The target is a flavin reductase like domain-containing protein from the Terrabacteria group.

Target sequence: MAFKELPLGEVSLNPFTRLDKEWGLVAAGNADASNAMTVSWGGMGTIWNKPVVTIYVRPQRYTKQFVDANDHFTLSFFDSQYKQALSVLGTKSGRDGDKIAEVGFSPVQLDGTTTYEQADLVFVCRKLYADTIKPECFVDASVDEQNYPQRDHHTLYIAEVEHVYQRI

Starting minibinder sequence: GDEDEEDEEEDEKLKKKAYKYIEEMKKYEEEEDEDEYYEVAFKFLITMSDLSASGKLEVMKEAREVLGAKLVDERFGNI

Computed backbone of the complex, before any changes:
Amino acid sequence: MAFKELPLGEVSLNPFTRLDKEWGLVAAGNADASNAMTVSWGGMGTIWNKPVVTIYVRPQRYTKQFVDANDHFTLSFFDSQYKQALSVLGTKSGRDGDKIAEVGFSPVQLDGTTTYEQADLVFVCRKLYADTIKPECFVDASVDEQNYPQRDHHTLYIAEVEHVYQRI
Amino acid sequence: GDEDEEDEEEDEKLKKKAYKYIEEMKKYEEEEDEDEYYEVAFKFLITMSDLSASGKLEVMKEAREVLGAKLVDERFGNI
Repeated sequence: MAFKELPLGEVSLNPFTRLDKEWGLVAAGNADASNAMTVSWGGMGTIWNKPVVTIYVRPQRYTKQFVDANDHFTLSFFDSQYKQALSVLGTKSGRDGDKIAEVGFSPVQLDGTTTYEQADLVFVCRKLYADTIKPECFVDASVDEQNYPQRDHHTLYIAEVEHVYQRI
Repeated sequence: GDEDEEDEEEDEKLKKKAYKYIEEMKKYEEEEDEDEYYEVAFKFLITMSDLSASGKLEVMKEAREVLGAKLVDERFGNI
């Protein structure tokens, strides 16, 4: 296997830069059907005495149906050599063609959930909570106005990190 | 101070690049040149990643006006 499991406490990354500047890839599904999209918004932390990640998915993204249909998703991070591949995966829809094949990524299953051989760090996550960001809940209304002029509010997902894998 | 002026100058340079890429994306979309469109979209996203928070918001507002809000939020709204 191209991956080894790590204890979560041995993971070293700064989510403020790794997500925002280096981006991540959210993937859901199995060997029969899967999809992925690039994200730069997200979070990592602790709630309900569990280590968790938070991801955000707009309602029109093809990947949303895969995240909704599965108990698990992966959040994967990549070396900078793959930044252009991540750009394609963030801007093209898997509904319109096989974008994974287009960028030369090779699907692989970790704990029954899709990720890609090219990833250097993979979080296998089990969904705990999902809710759509509500306009009435913005304490600073300008955030809503600036980010959601089309009223396409993200669904946030909070998910337990069950396993972390590092590429060998 | 001098460092604040340098940050604003850098942000203004990046915004100018981003606006140019927005116009190029509009051109290639109209020409139905998908390959060139996505090459410019990549440069646009890299430029966006280096902008300040306020610069990103300004550029996204312009992108919505020029390229169409529905398309922009679908293609770029997670980055």

All structures and binding effects described here are computed rather than measured.

## Mutant 1: position 56

The binder's lysine 56 is changed to leucine, and the predicted effect is negative. From helix 3, the lysine forms a salt bridge with target Asp20, while leucine finds no lasting contact. The bridge is probably worth more than any repulsion from nearby target Lys21. The starting design remains the reference.

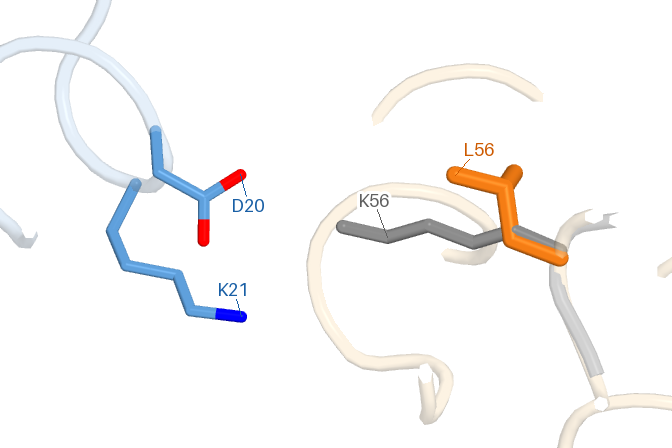
Lysine 56 to leucine near target Asp20 and Lys21, with the old side chain in gray, the new one in orange and target residues in blue. In every panel, a dashed line is a polar contact in that particular model; the description keeps to bonds found in a majority of the models.

## Mutant 2: position 64

Changing arginine 64 to isoleucine, also in helix 3, is predicted to destabilize the complex strongly. Arginine rests against target Pro149, despite the like charge of target Arg58 nearby. The shorter, branched isoleucine only grazes the proline, and binder Glu74 loses target Gln60, so reach may matter here. The edit is dropped.

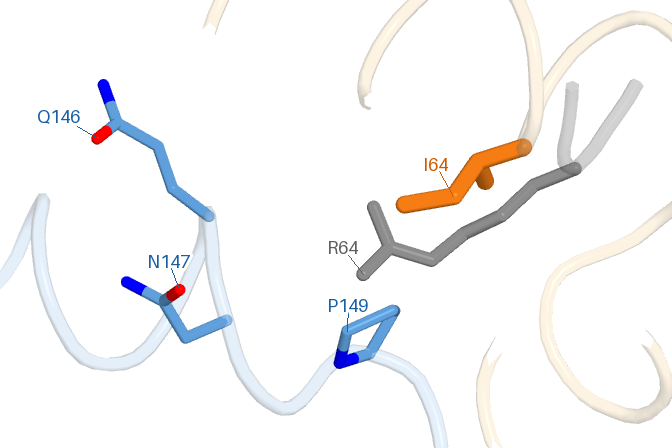
Arginine 64 to isoleucine, with target Gln146, Asn147 and Pro149.

## Mutant 3: positions 46, 49 and 64

This mutant combines isoleucine 46 to alanine, serine 49 to alanine and arginine 64 to phenylalanine. The predicted effect is strongly negative. In the reference, Ile46 and Ser49 of helix 2 meet target Lys83 and Lys21, respectively, and Arg64 meets target Pro149. The mutant cannot be placed reliably on the target, so there are no new contacts to explain the result. The reference stands.

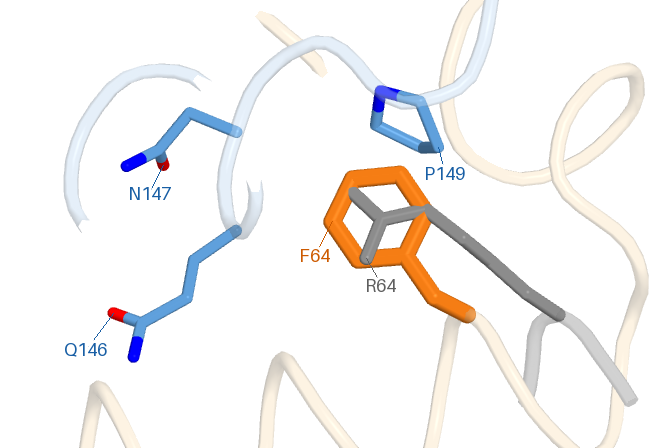
Arginine 64 to phenylalanine, with target Gln146, Asn147 and Pro149.

## Mutant 4: positions 57, 76 and 78

Together, leucine 57 to glutamate, phenylalanine 76 to tyrosine and asparagine 78 to histidine are predicted to destabilize the complex greatly. Glu57 adds a hydrogen bond to target Gln146, and Tyr76 keeps the packing on target Thr91. In the binder's terminal loop, His78 retains the backbone bonds to target Ser40 but trades target His154 for Arg61 and Gly90. The ring may suit this spot poorly, though no edit is isolated. None is kept.

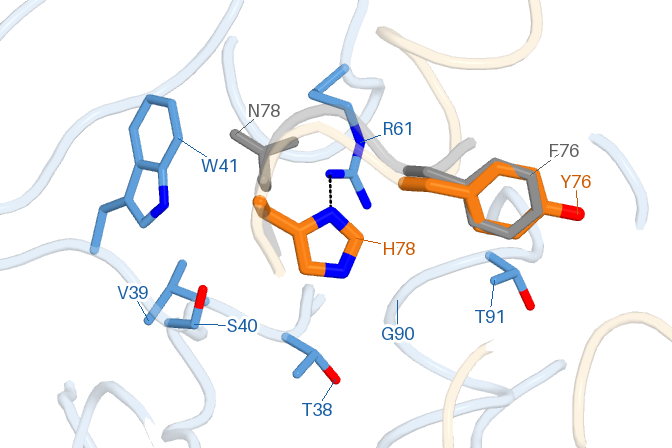
Asparagine 78 to histidine and phenylalanine 76 to tyrosine, with target Ser40, Arg61, Gly90 and Thr91.

## Mutant 5: position 42

For phenylalanine 42 to leucine, in helix 2, the predicted effect is negative. Both side chains lie against target Lys83, Gln84 and Ser87, and leucine also reaches target Trp23. The contacts alone do not explain the loss, although a flat ring may cover this surface better. Phe42 stays.

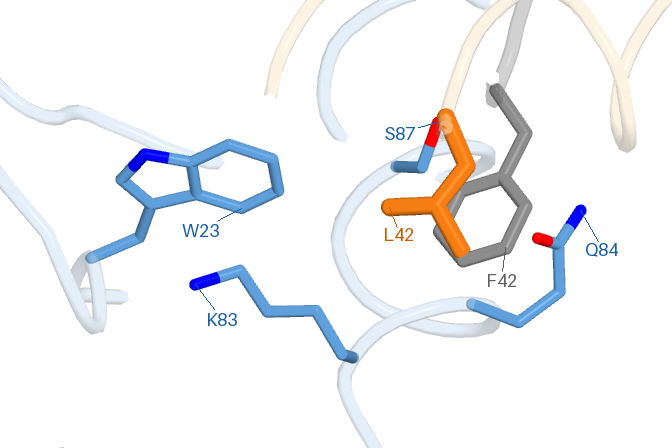
Phenylalanine 42 to leucine, with target Trp23, Lys83, Gln84 and Ser87.

## Mutant 6: positions 57, 69 and 73

Leucine 57 to glutamate, alanine 69 to proline and aspartate 73 to tyrosine are jointly predicted to destabilize the complex. Glu57 scarcely reaches target Gln146. In helix 4, Pro69 meets target Pro149 where alanine met Gln150, and Tyr73 spreads over target Arg58, Asn147 and Pro149, bonding to the Gln146 backbone. Binder Arg64 and Glu74 lose their packing, so the new contacts may displace useful ones. The reference is unchanged.

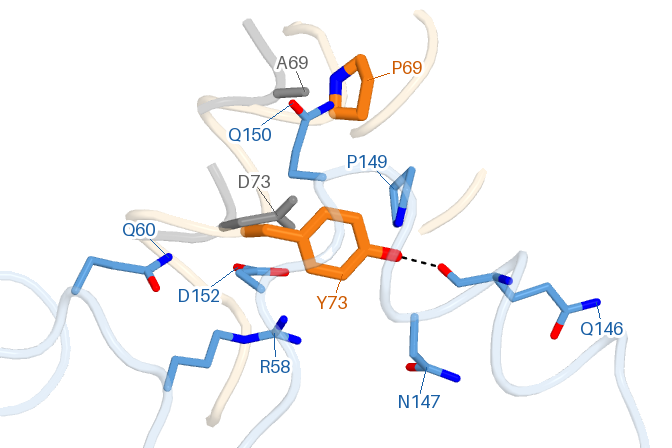
Aspartate 73 to tyrosine and alanine 69 to proline, with target Arg58, Gln146, Asn147, Pro149 and Gln150.

## Mutant 7: positions 56, 57 and 73

With lysine 56 to arginine, leucine 57 to isoleucine and aspartate 73 to tyrosine, the predicted effect is negative. The first two preserve the contacts with target Asp20 and Gln146. Tyr73 removes a like-charge pairing with target Asp152, packs there and on Arg58, and hydrogen bonds to target Gln60. Binder Glu74 again loses Gln60, perhaps crowded out by the ring. These edits are set aside.

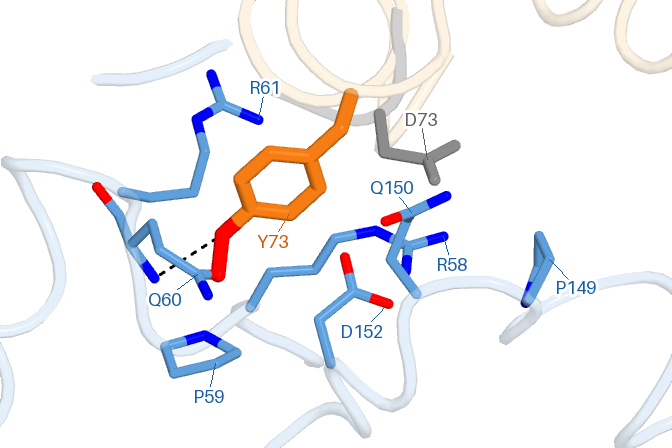
Aspartate 73 to tyrosine, with target Arg58, Gln60 and Asp152.

## Mutant 8: position 69

On its own, alanine 69 to proline is predicted to stabilize the complex. Both residues sit against target Gln150, so no new partner explains the gain. Proline restricts the backbone and may help hold this part of helix 4 in position. This mutant becomes the reference.

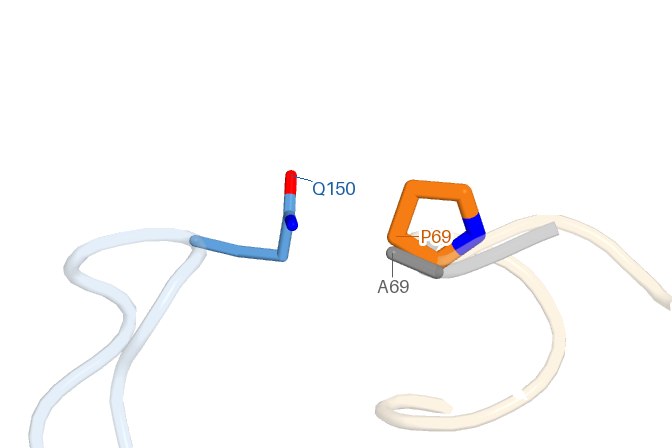
Alanine 69 to proline, with target Gln150.

## Mutant 9: positions 34, 38 and 57

The edits are glutamate 34 to proline, tyrosine 38 to phenylalanine and leucine 57 to tyrosine, and their predicted effect is negative. Phe38 still lies on target Thr91 and Lys92, and Tyr57 on target Gln146. Pro34 gives up the current reference's salt bridge to target Lys92 and may also disturb helix 2. Nothing is carried forward.

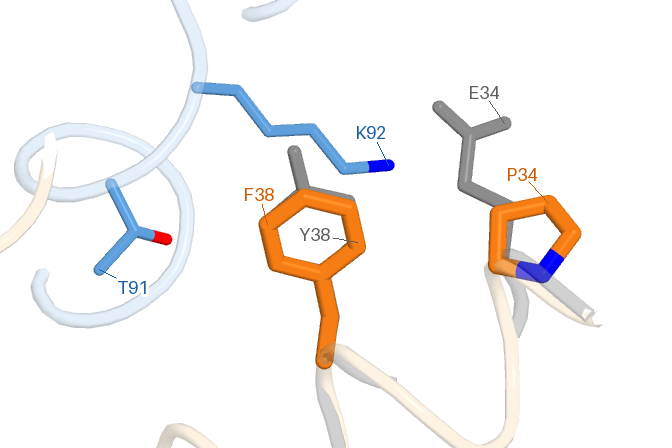
Tyrosine 38 to phenylalanine and glutamate 34 to proline, with target Thr91 and Lys92.

## Mutant 10: positions 34, 56 and 74

Combining glutamate 34 to serine, lysine 56 to glutamine and glutamate 74 to phenylalanine is predicted to destabilize the complex severely. The old residues form salt bridges with target Lys92, Asp20 and Arg95, respectively, which their neutral replacements cannot make. Phe74 keeps a backbone bond to target Arg61 but leaves Gln60. The combined loss of charge pairing is a likely cause, and the reference stays.

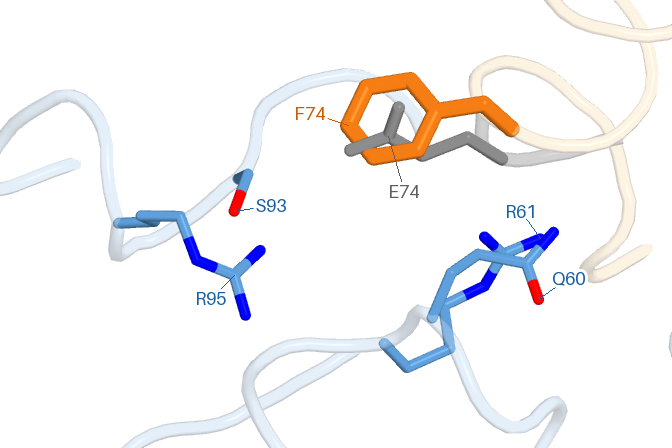
Glutamate 74 to phenylalanine, with target Gln60, Arg61 and Arg95.

## Mutant 11: positions 34, 75 and 76

Here glutamate 34 to leucine joins arginine 75 to lysine and phenylalanine 76 to methionine. The predicted effect is negative. The salt bridge to target Lys92 disappears. In helix 4, Lys75 and Met76 only brush target Thr91, against which both old residues pack. Either loss could contribute, and the edits are discarded.

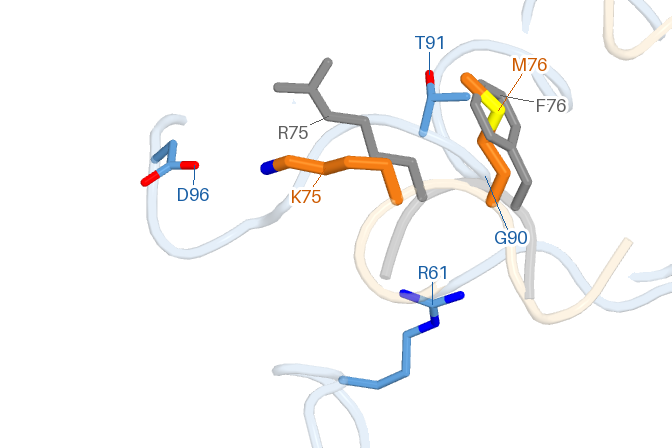
Arginine 75 to lysine and phenylalanine 76 to methionine, with target Arg61, Gly90 and Thr91.

## Mutant 12: positions 38, 42 and 73

A mutant with tyrosine 38 to threonine, phenylalanine 42 to serine and aspartate 73 to glutamine is predicted to destabilize the complex. Thr38 trades target Thr91 for Val88, and Ser42 replaces ring packing with hydrogen bonds to target Gln84 and Ser87. Gln73 contacts target Gln60, Arg61 and Asp152, while binder Glu74 loses Gln60. The new polar contacts may not make up for two missing rings. The reference holds.

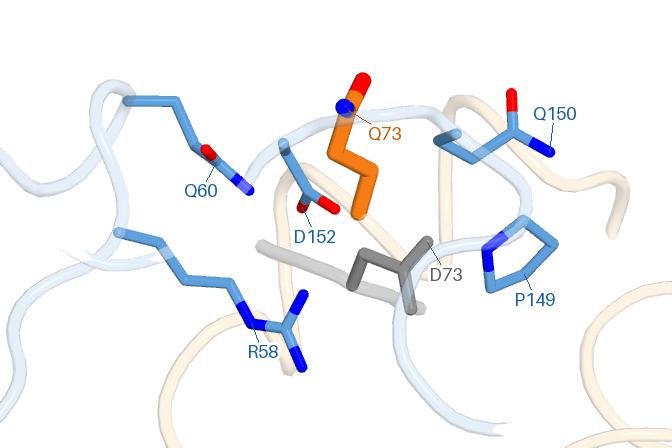
Aspartate 73 to glutamine, with target Arg58, Gln60 and Asp152.

## Mutant 13: positions 41, 69 and 74

For alanine 41 to serine, proline 69 to aspartate and glutamate 74 to serine, the predicted effect is negative. Position 41 is marginal to the interface either way. Asp69 touches target Pro149 and Gln150 but lacks proline's rigidity, and Ser74 loses target Gln60 and the Arg95 salt bridge. Either could account for the result, and no edit is retained.

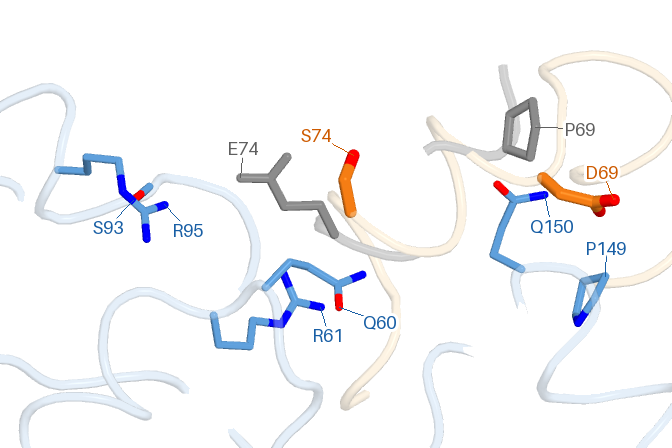
Glutamate 74 to serine and proline 69 to aspartate, with target Gln60, Arg95, Pro149 and Gln150.

## Mutant 14: position 75

Arginine 75 to glutamate is predicted to destabilize the complex. Packing on target Thr91 survives the charge reversal, but binder Phe42 shifts from target Lys83 and Gln84 to Val88. A positive charge may help seat the binder, though the local contacts do not show how. The reference keeps Arg75.

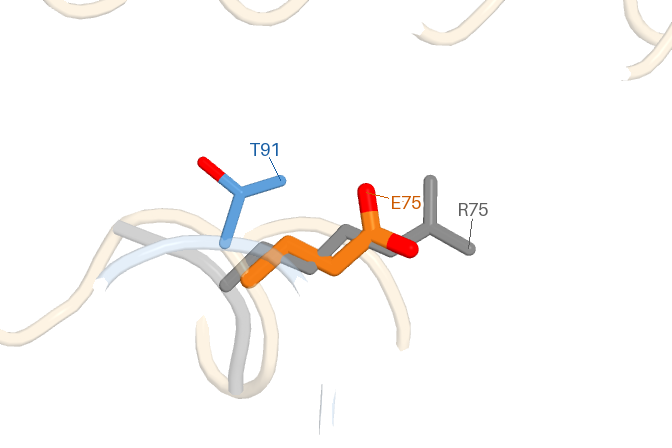
Arginine 75 to glutamate, with target Thr91.

## Mutant 15: positions 38, 42 and 45

Helix 2 receives tyrosine 38 to histidine, phenylalanine 42 to lysine and leucine 45 to isoleucine, with a large negative predicted effect. His38 loses target Thr91, and Lys42 leaves target Lys83 and Gln84 for Val88. Ile45 keeps target Trp23 and Ser87 and adds Thr91. Placing a positive charge where a ring packed on Lys83 is plausibly costly, but that edit is not isolated. All are dropped.

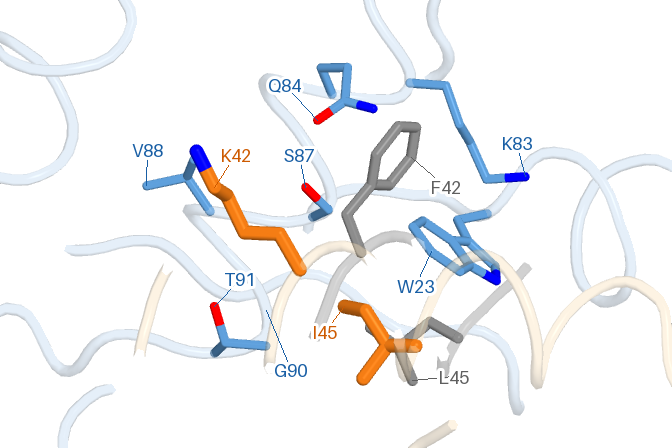
Leucine 45 to isoleucine and phenylalanine 42 to lysine, with target Trp23, Lys83, Gln84, Ser87, Val88 and Thr91.

## Mutant 16: positions 52, 75 and 78

Serine 52 to threonine, arginine 75 to lysine and asparagine 78 to aspartate are together predicted to stabilize the complex. Loop position 52 has no lasting target contact before or after. Lys75 adds a hydrogen bond to the backbone of target Thr91. Asp78 keeps its bonds to target Ser40 and His154 and loses one to Tyr56, but packs on target Met37 and Arg58 and forms a salt bridge with Arg61. That charge pairing is a plausible contributor, although the credit cannot be divided. All three edits enter the reference.

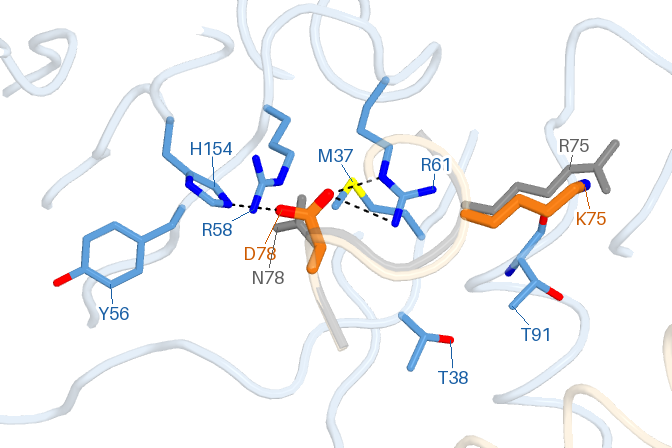
Asparagine 78 to aspartate and arginine 75 to lysine, with target Met37, Arg58, Arg61, Thr91 and His154.

## Mutant 17: position 73

The predicted effect of aspartate 73 to methionine is strongly negative. Methionine removes the like charge beside target Asp152, packs on target Pro149 and makes a backbone bond to Arg61. However, binder Glu74 loses target Gln60, as with every replacement tried at 73, and binder Phe42 slips off target Lys83 and Gln84. Larger side chains here may disturb how the binder sits. Asp73 stays.

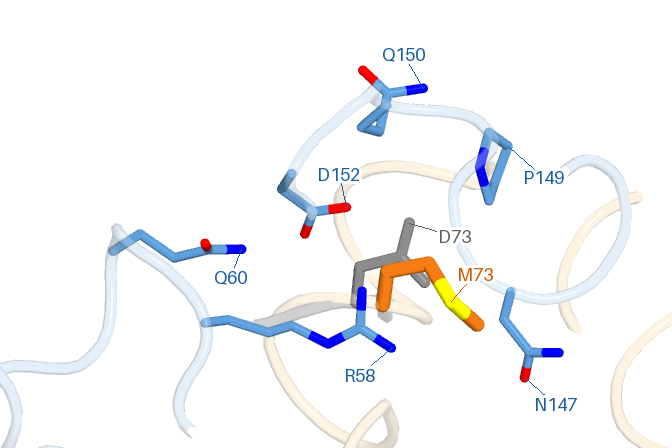
Aspartate 73 to methionine, with target Gln60, Pro149 and Asp152.

## Mutant 18: positions 39, 64 and 75

Glutamate 39 to lysine, arginine 64 to phenylalanine and lysine 75 to arginine are predicted to destabilize the complex markedly. Lys39 loses a faint contact with target Gln84, Phe64 misses target Pro149, and Arg75 only skims target Thr91, without lysine's hydrogen bond. The result fits the earlier losses on replacing Arg64, though the other edits may contribute. None is adopted.

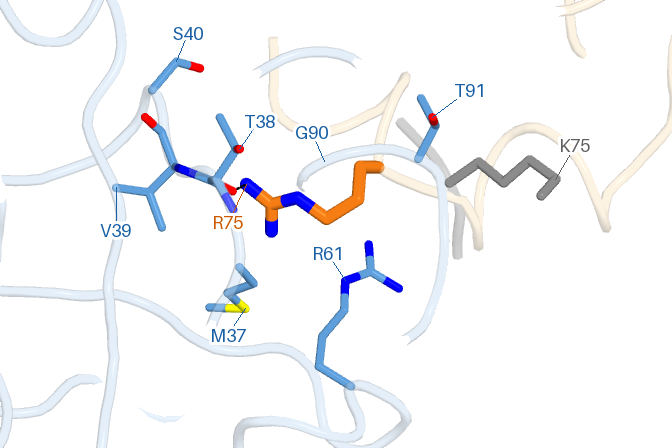
Lysine 75 to arginine, with target Arg61, Gly90 and Thr91.

## Final design and target preferences

The best design is mutant 16, which is predicted to stabilize the complex greatly relative to the start. It carries serine 52 to threonine, alanine 69 to proline, arginine 75 to lysine and asparagine 78 to aspartate.

Final sequence: GDEDEEDEEEDEKLKKKAYKYIEEMKKYEEEEDEDEYYEVAFKFLITMSDLTASGKLEVMKEAREVLGPKLVDEKFGDI

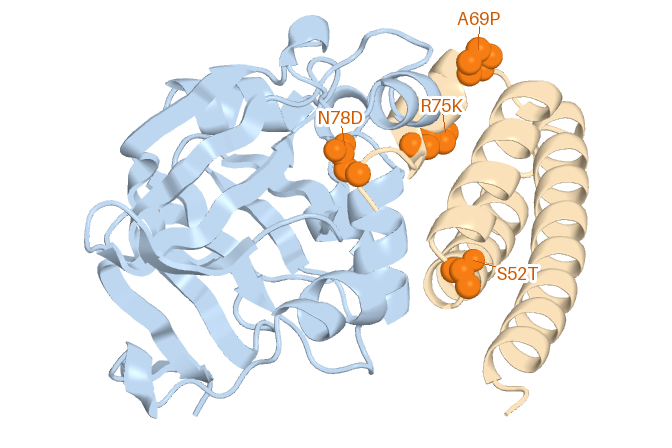
The final complex, with the target in pale blue, the binder in pale orange and side chains that differ from the start as orange spheres.

On binder helix 2, the predictions favor aromatic rings at 38 and 42, against target Thr91 and Lys92 and against Lys83, Gln84 and Ser87, with nonpolar Leu45 and Ile46 alongside. On helix 3, they favor a positive residue at 56 for target Asp20 and a long arginine at 64 for target Pro149.

Toward the binder's C-terminus, they favor proline at 69, a short aspartate at 73 and glutamate at 74 for target Gln60 and Arg95. Lys75 and Phe76 cover target Thr91, while Asp78 engages target Ser40, Arg61 and His154. The support for positions 38, 45, 46, 74, 76 and 78, and for lysine over arginine at 75, comes only from combined edits and modelled contacts.

The predictions disfavor removing salt bridges, shrinking the ring at 42, putting hydrophobic residues at 64, enlarging 73 or making 75 acidic. A like charge nearby is not reason enough to replace a residue: the single edits that remove one, at 56, 64 and 73, are all predicted to destabilize the complex.